# Changing a nanobody against the C-terminal domain of the GTPase Der

The target was a GTPase Der C-terminal KH-domain-like domain-containing protein from Bacteroidota.

Target sequence: MKAVTGEVPTSELNTVILKAIESYHPPVVRGHPVKIKFVTQLPTATPSFAFFCNFPDDIKTPYRNYLENQLRSKFPLSGVPVRIYFRQK

Starting nanobody, numbered sequentially: QVQLVESGGGVVQPGRSLRLSCAASGSISSIYIMGWYRQAPGKQRELVASIIIDFSIINYADSVKGRFTISRDNSKNTMYLQMNSLKPEDTAVYYCYASRSPDAARVNDEKYNYWGQGTQVTVSS

The predicted pose of the binder on its target:
Amino acid sequence: MKAVTGEVPTSELNTVILKAIESYHPPVVRGHPVKIKFVTQLPTATPSFAFFCNFPDDIKTPYRNYLENQLRSKFPLSGVPVRIYFRQK
Amino acid sequence: QVQLVESGGGVVQPGRSLRLSCAASGSISSIYIMGWYRQAPGKQRELVASIIIDFSIINYADSVKGRFTISRDNSKNTMYLQMNSLKPEDTAVYYCYASRSPDAARVNDEKYNYWGQGTQVTVSS
Repeated sequence: MKAVTGEVPTSELNTVILKAIESYHPPVVRGHPVKIKFVTQLPTATPSFAFFCNFPDDIKTPYRNYLENQLRSKFPLSGVPVRIYFRQK
Repeated sequence: QVQLVESGGGVVQPGRSLRLSCAASGSISSIYIMGWYRQAPGKQRELVASIIIDFSIINYADSVKGRFTISRDNSKNTMYLQMNSLKPEDTAVYYCYASRSPDAARVNDEKYNYWGQGTQVTVSS
């Protein structure tokens, strides 16, 4: 059975993304820290990534772009649409 | 414990339609993904269609786009696969699938995944 196109190993994904977050933390919004706890790739045809965090609505477009750029710089996603989702955990 | 029971398979002529059903029971409140896989003789099991519930994402394999439609009836805990314009290449055992994990890397991990018994679909003239 073929995996979804663009599948990235979960351990490598989290290592890369958590280091990126350590280098540049999400901005504080509404007086509380925003923490991204882990990321996983969803089993979809279009590469889709779910970030699990305490305050998903506080992750604004500039930081979303930062996370997407980190994904694209570390994994073979050039020229491929990528979708990013945030869910409270 | 989750139980998945498929129905609706059969033998049909090319161009005809079938509708598969998958009834889910047991501890279903923590299921993230439901979907359909199929396996033809001598081939690996492949994804046909899936629903990622919490994100309302529906996926189709390229080979079935425009012909197959996946849907759910939440009131009956039942998932459906409407298969139109069937081709001989669609001949396979079709499996209902559910997962407690949204993680693509865990598709084959028995701890998180549940499979139905399979239902045969045969498209032959």

All structures were computer models, and effects on binding were predicted from their interfaces rather than measured.

## 1. Y32K and P102I

The first candidate changed Y32 in CDR1 and P102 in CDR3. Their original contacts were unknown, since the starting nanobody could not be placed reliably on the target. The pair was predicted to be helpful, and this became the working design.

I102 packed against target T40, L42 and F52, while K32 found no consistent partner. Covering that largely hydrophobic patch may explain the gain, although neither change was tested alone.

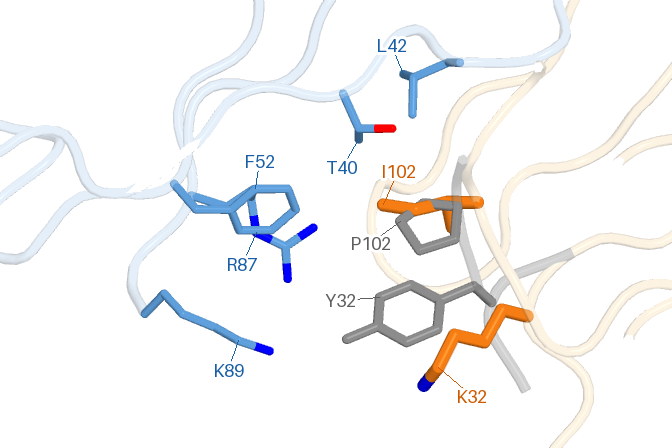
P102I and Y32K are shown with old side chains in gray, new ones in orange, and target T40, L42, F52, R87 and K89 in blue. These views use one predicted model apiece and draw its polar contacts as dashes; the discussion ignores those that don't recur across predictions.

## 2. I57A and I102P

In CDR2, I57 lay against target Y85, while the nanobody's I102 covered target T40, L42 and F52. Shortening the first and restoring proline at the second was predicted to be very harmful. No reliable pose remained, probably because two hydrophobic contacts were weakened together.

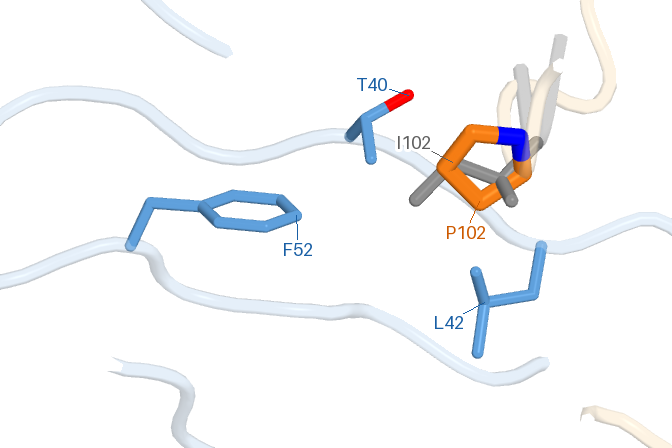
I102P is shown with target T40, L42 and F52.

## 3. F55W and I102Q

This candidate enlarged F55 in CDR2, which touched target A50, F52, Y85 and R87, and put glutamine at position 102, beside target T40, L42 and F52. It was predicted to bind more weakly, and its placement became uncertain. Either the bulkier ring or the polar amide could have suited this surface poorly.

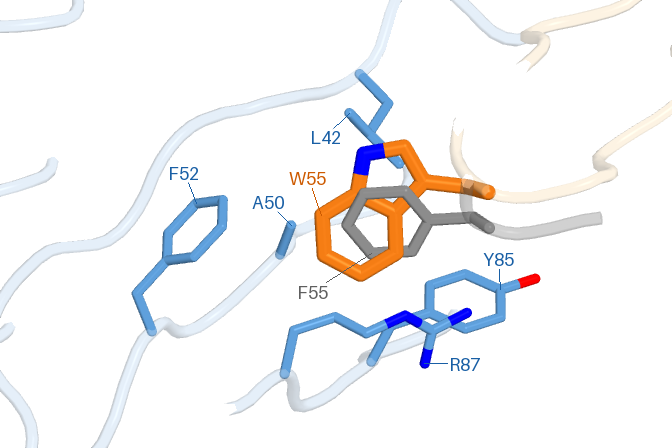
F55W appears among target L42, A50, F52, Y85 and R87.

## 4. D103S and V107H

In CDR3, D103 hydrogen-bonded to target T10 and T40, and V107 grazed target A3 and E7. Replacing both was predicted to be harmless but no improvement, so neither change was kept.

S103 only brushed target T10, T40 and Q41, while H107 rested on target P43. The hydrogen bonds may have been dispensable, or the new packing may have offset their loss.

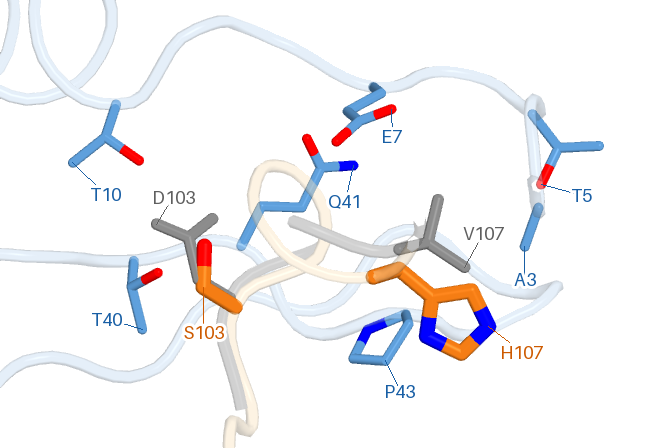
D103S and V107H are drawn with target A3, E7, T10, T40, Q41 and P43.

## 5. D54N

D54 in CDR2 made only glancing contact with target R87. Removing its charge left predicted binding about the same, and the working design stood. N54 touched that arginine just as lightly, suggesting that the charge had contributed little.

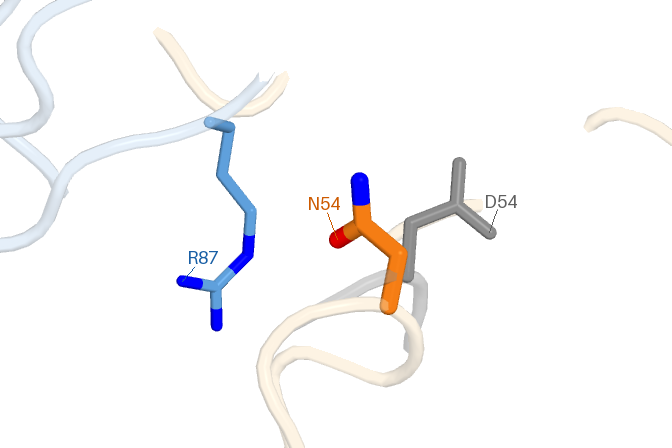
D54N is shown beside target R87.

## 6. S50V

S50, at the start of CDR2, scarcely reached target P43. With valine there, the candidate was predicted to bind much more tightly and became the working design.

V50 packed against target T44. Elsewhere, nanobody I52 also met that threonine, nanobody R45 reached target M1, and nanobody N59 hydrogen-bonded to the backbone of target A45. Valine's branched, nonpolar side chain probably helped seat this target loop against the nanobody.

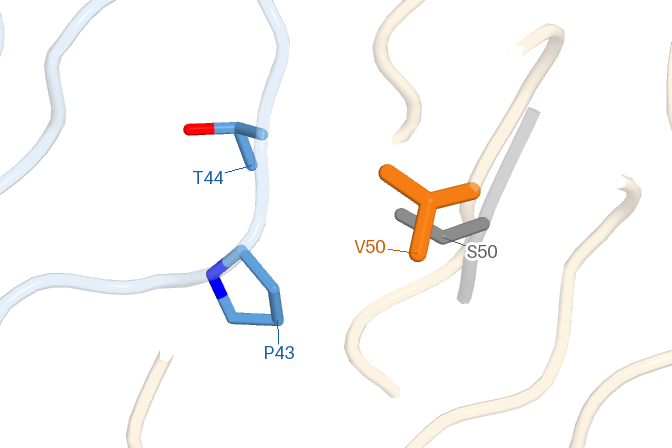
S50V is shown with target P43 and T44.

## 7. I52V and N59I

In CDR2, I52 touched target L42 and T44. Nanobody N59 lay on target T44 and hydrogen-bonded to the target's A45 and T46 backbone and T46 side chain. Changing both was predicted to be very harmful.

The model no longer gave a dependable pose. Isoleucine cannot make asparagine's side-chain hydrogen bonds, a plausible cause, though the smaller residue at 52 could have contributed.

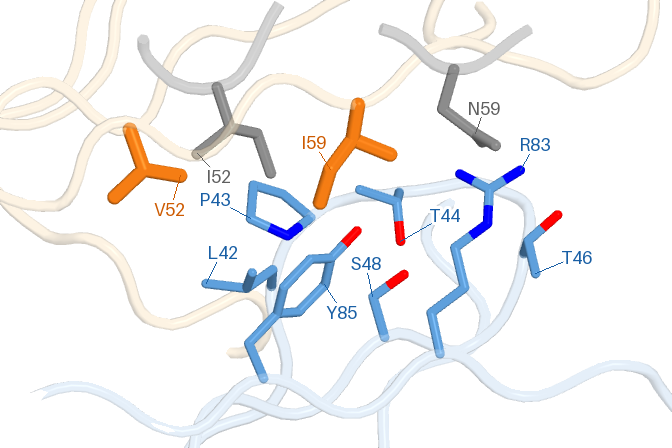
N59I and I52V appear with target L42, P43, T44 and T46.

## 8. I52V and S99N

Nanobody I52, against target L42 and T44, was shortened again, now alongside a change at CDR3's S99, which had no consistent target contact. This combination was predicted to be helpful, and both changes entered the working design.

V52 only skimmed target T44, and N99 gained no stable partner, so the contacts did not explain the improvement. The result did point toward N59I as the likelier problem in candidate 7.

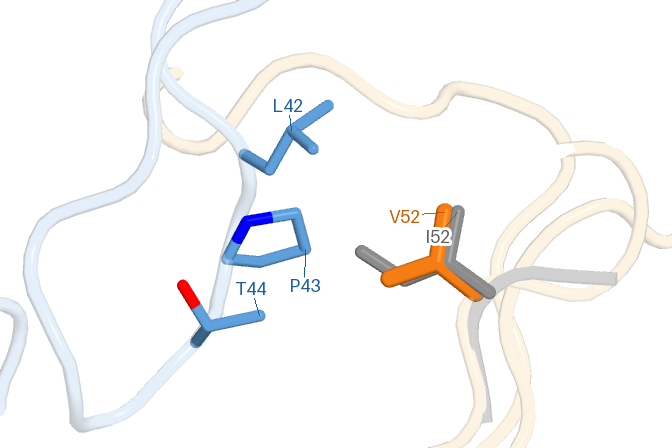
I52V is drawn with target L42, P43 and T44.

## 9. I33D and D54E

I33 in CDR1 rested on target P43, and nanobody D54 lightly touched target R87. With aspartate and glutamate in their places, the candidate was predicted to bind much more weakly. It had no trustworthy pose, perhaps because burying a charge against proline is costly, although D54E was not tested separately.

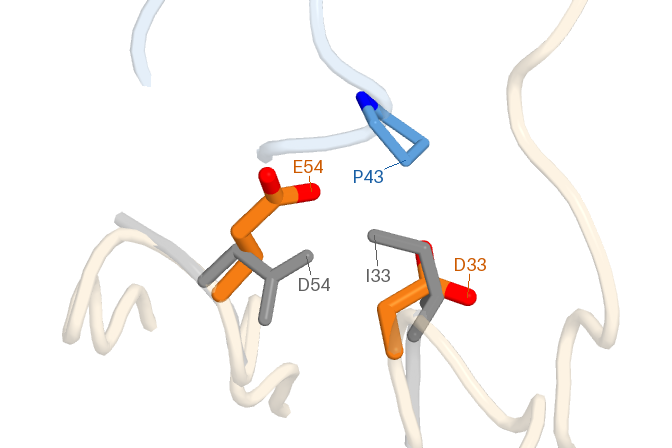
I33D and D54E are laid onto the working design's pose, with target P43 drawn.

## 10. V52I and A104R

Nanobody V52 grazed target T44. A104 in CDR3 touched target Q41 and P43 and shared a backbone-to-backbone hydrogen bond with that glutamine. Enlarging both residues was predicted to be harmful.

I52 regained target L42. R104 kept alanine's contacts, reached target E7 and hydrogen-bonded to the backbone of target T44. However, framework Y37 and R45 lost their packing against target A3, and framework Q44 lost target V4. The added bulk may have shifted the nanobody, trading framework contacts for local ones.

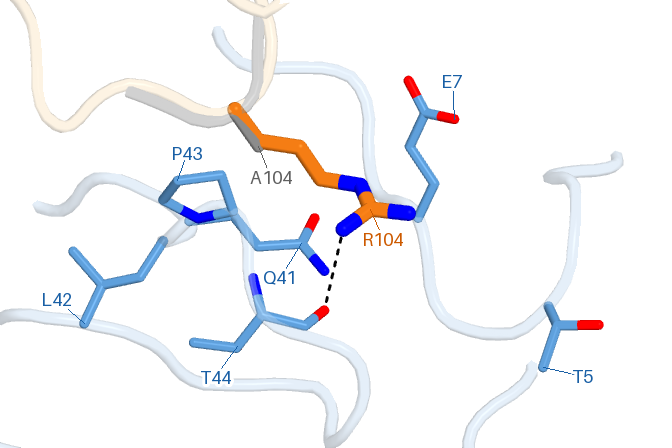
A104R is shown with target E7, Q41, P43 and T44.

## 11. F55W and N59G

Nanobody F55 now contacted target L42, A50, Y85 and R87, while nanobody N59 held the target's T44–T46 stretch. Weaker binding was predicted when they became tryptophan and glycine.

W55 exchanged target Y85 for F52, G59 made no lasting contact, and nanobody K65 approached target R83. Lost hydrogen bonds, altered ring packing and repulsion between these positive charges could all have contributed.

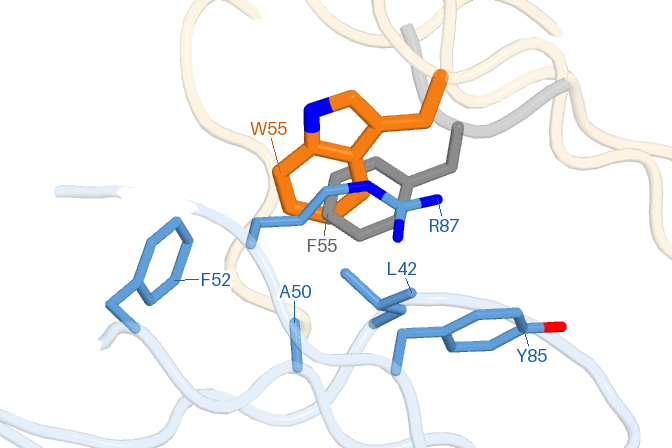
F55W is drawn with target L42, A50, F52, Y85 and R87.

## 12. F55Y

This change added only a hydroxyl to the nanobody ring lying against target L42, A50, Y85 and R87. It was predicted to be harmful.

Y55 packed against just F52 and R87 on the target, and nanobody K65 again neared target R83. The site apparently could not accommodate the polar hydroxyl without rearranging.

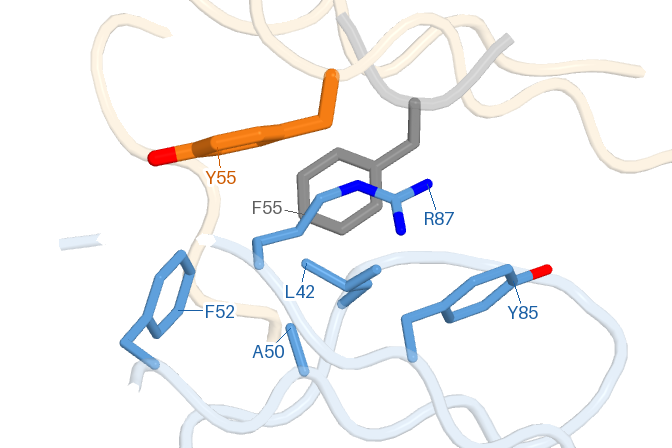
F55Y appears among target L42, A50, F52, Y85 and R87.

## 13. I33L and D103Y

Nanobody I33 touched target P43, and nanobody D103 hydrogen-bonded to target T40. The candidate carrying leucine and tyrosine was predicted to bind far more weakly.

Both kept their partners, though Y103 replaced the hydrogen bond with packing. Elsewhere, nanobody F55 lost target L42 and Y85, nanobody I102 lost target F52, and nanobody K65 approached target R83. One or both new shapes probably disturbed the hydrophobic cluster.

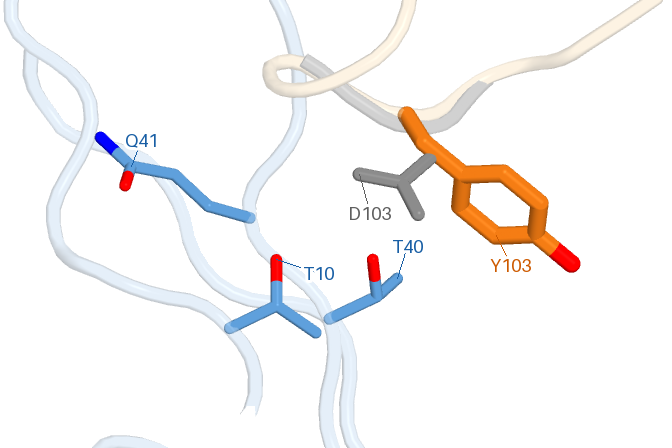
D103Y is shown with target T10, T40 and Q41.

## 14. I102V and V107I

In CDR3, I102 covered target T40, L42 and F52, and V107 now leaned on target T5. Swapping their side chains was predicted to be harmless, and the working design was retained.

V102 kept only target L42, while I107 touched both T5 and P43 on the target. The gain at one position may have balanced the loss at the other.

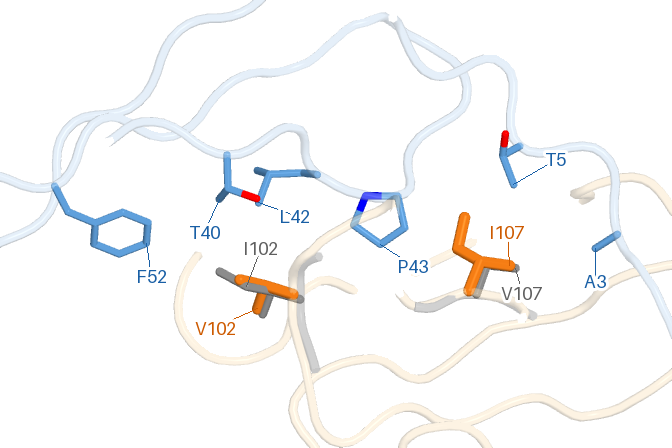
I102V and V107I appear with target T5, T40, L42, P43 and F52.

## 15. V50A and I57R

In CDR2, V50 sat against target T44 and I57 against target Y85. Alanine and arginine there were predicted to be very harmful, leaving no well-defined pose. Alanine probably gave up valine's packing, while arginine brought positive charge toward a target surface already bearing arginines. Their effects could not be separated.

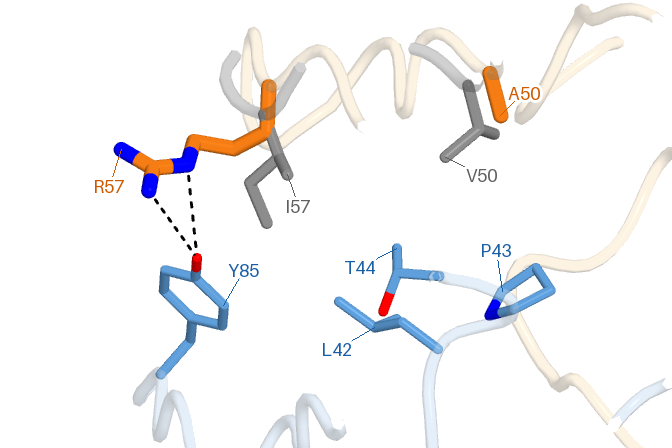
I57R and V50A are drawn with target L42, P43, T44 and Y85.

## 16. I33T and N59F

This candidate replaced nanobody I33, which lay on target P43, and nanobody N59, which hydrogen-bonded to target A45 and T46. It was predicted to bind much more weakly and could not be placed reliably. Threonine offers less nonpolar surface and phenylalanine's ring cannot supply those bonds, so either could have been responsible.

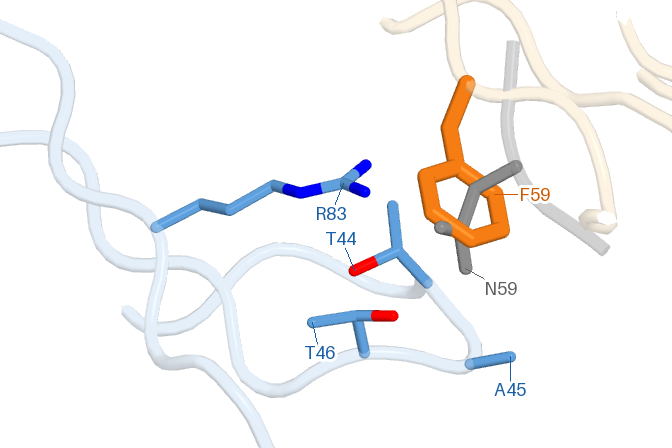
N59F is shown with target T44, A45, T46 and R83.

## 17. N59S

Nanobody N59, with its packing against target T44 and bonds to target A45 and T46, became serine. The change was predicted to be neutral and was not carried forward.

S59 kept the contact with target T44 and the bond to the backbone of target A45, suggesting that the bonds to target T46 were dispensable.

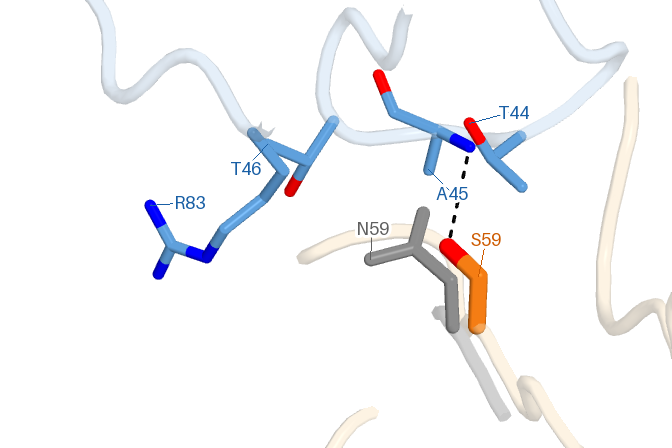
N59S appears with target T44, A45, T46 and R83.

## The final design and what the target favors

Candidate 8 was the best overall. Carrying Y32K, S50V, I52V, S99N and P102I, it had a confidently modelled interface and was predicted to bind much more tightly than the start.

Final sequence: QVQLVESGGGVVQPGRSLRLSCAASGSISSIKIMGWYRQAPGKQRELVAVIVIDFSIINYADSVKGRFTISRDNSKNTMYLQMNSLKPEDTAVYYCYANRSIDAARVNDEKYNYWGQGTQVTVSS

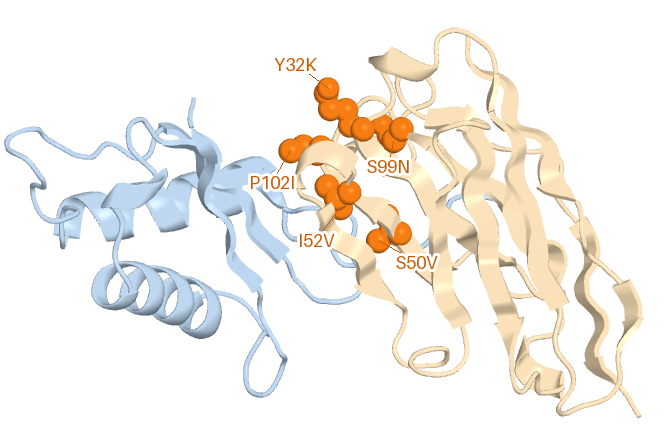
The final complex shows the target in pale blue, the nanobody in pale orange and the changed side chains as orange spheres.

The predictions favored hydrophobic coverage of target L42, A50, F52 and Y85 by nanobody F55, I57 and I102, with phenylalanine preferred over tyrosine at 55. Along the target's P43–T46 loop, they favored nanobody I33, valine at 50, and a small hydrogen-bonding residue, asparagine or serine, at 59. Backbone hydrogen bonds joined nanobody A104 to target Q41 and nanobody R45 to target V4, while the framework packed against the target's N-terminus.

Modest changes at nanobody positions 54, 103 and 107 were tolerated. The predictions disfavored candidates with charge at 33 or 57, proline or glutamine at 102, hydrophobic residues or glycine at 59, or bulk at 103 or 104, although these lessons all came from paired changes.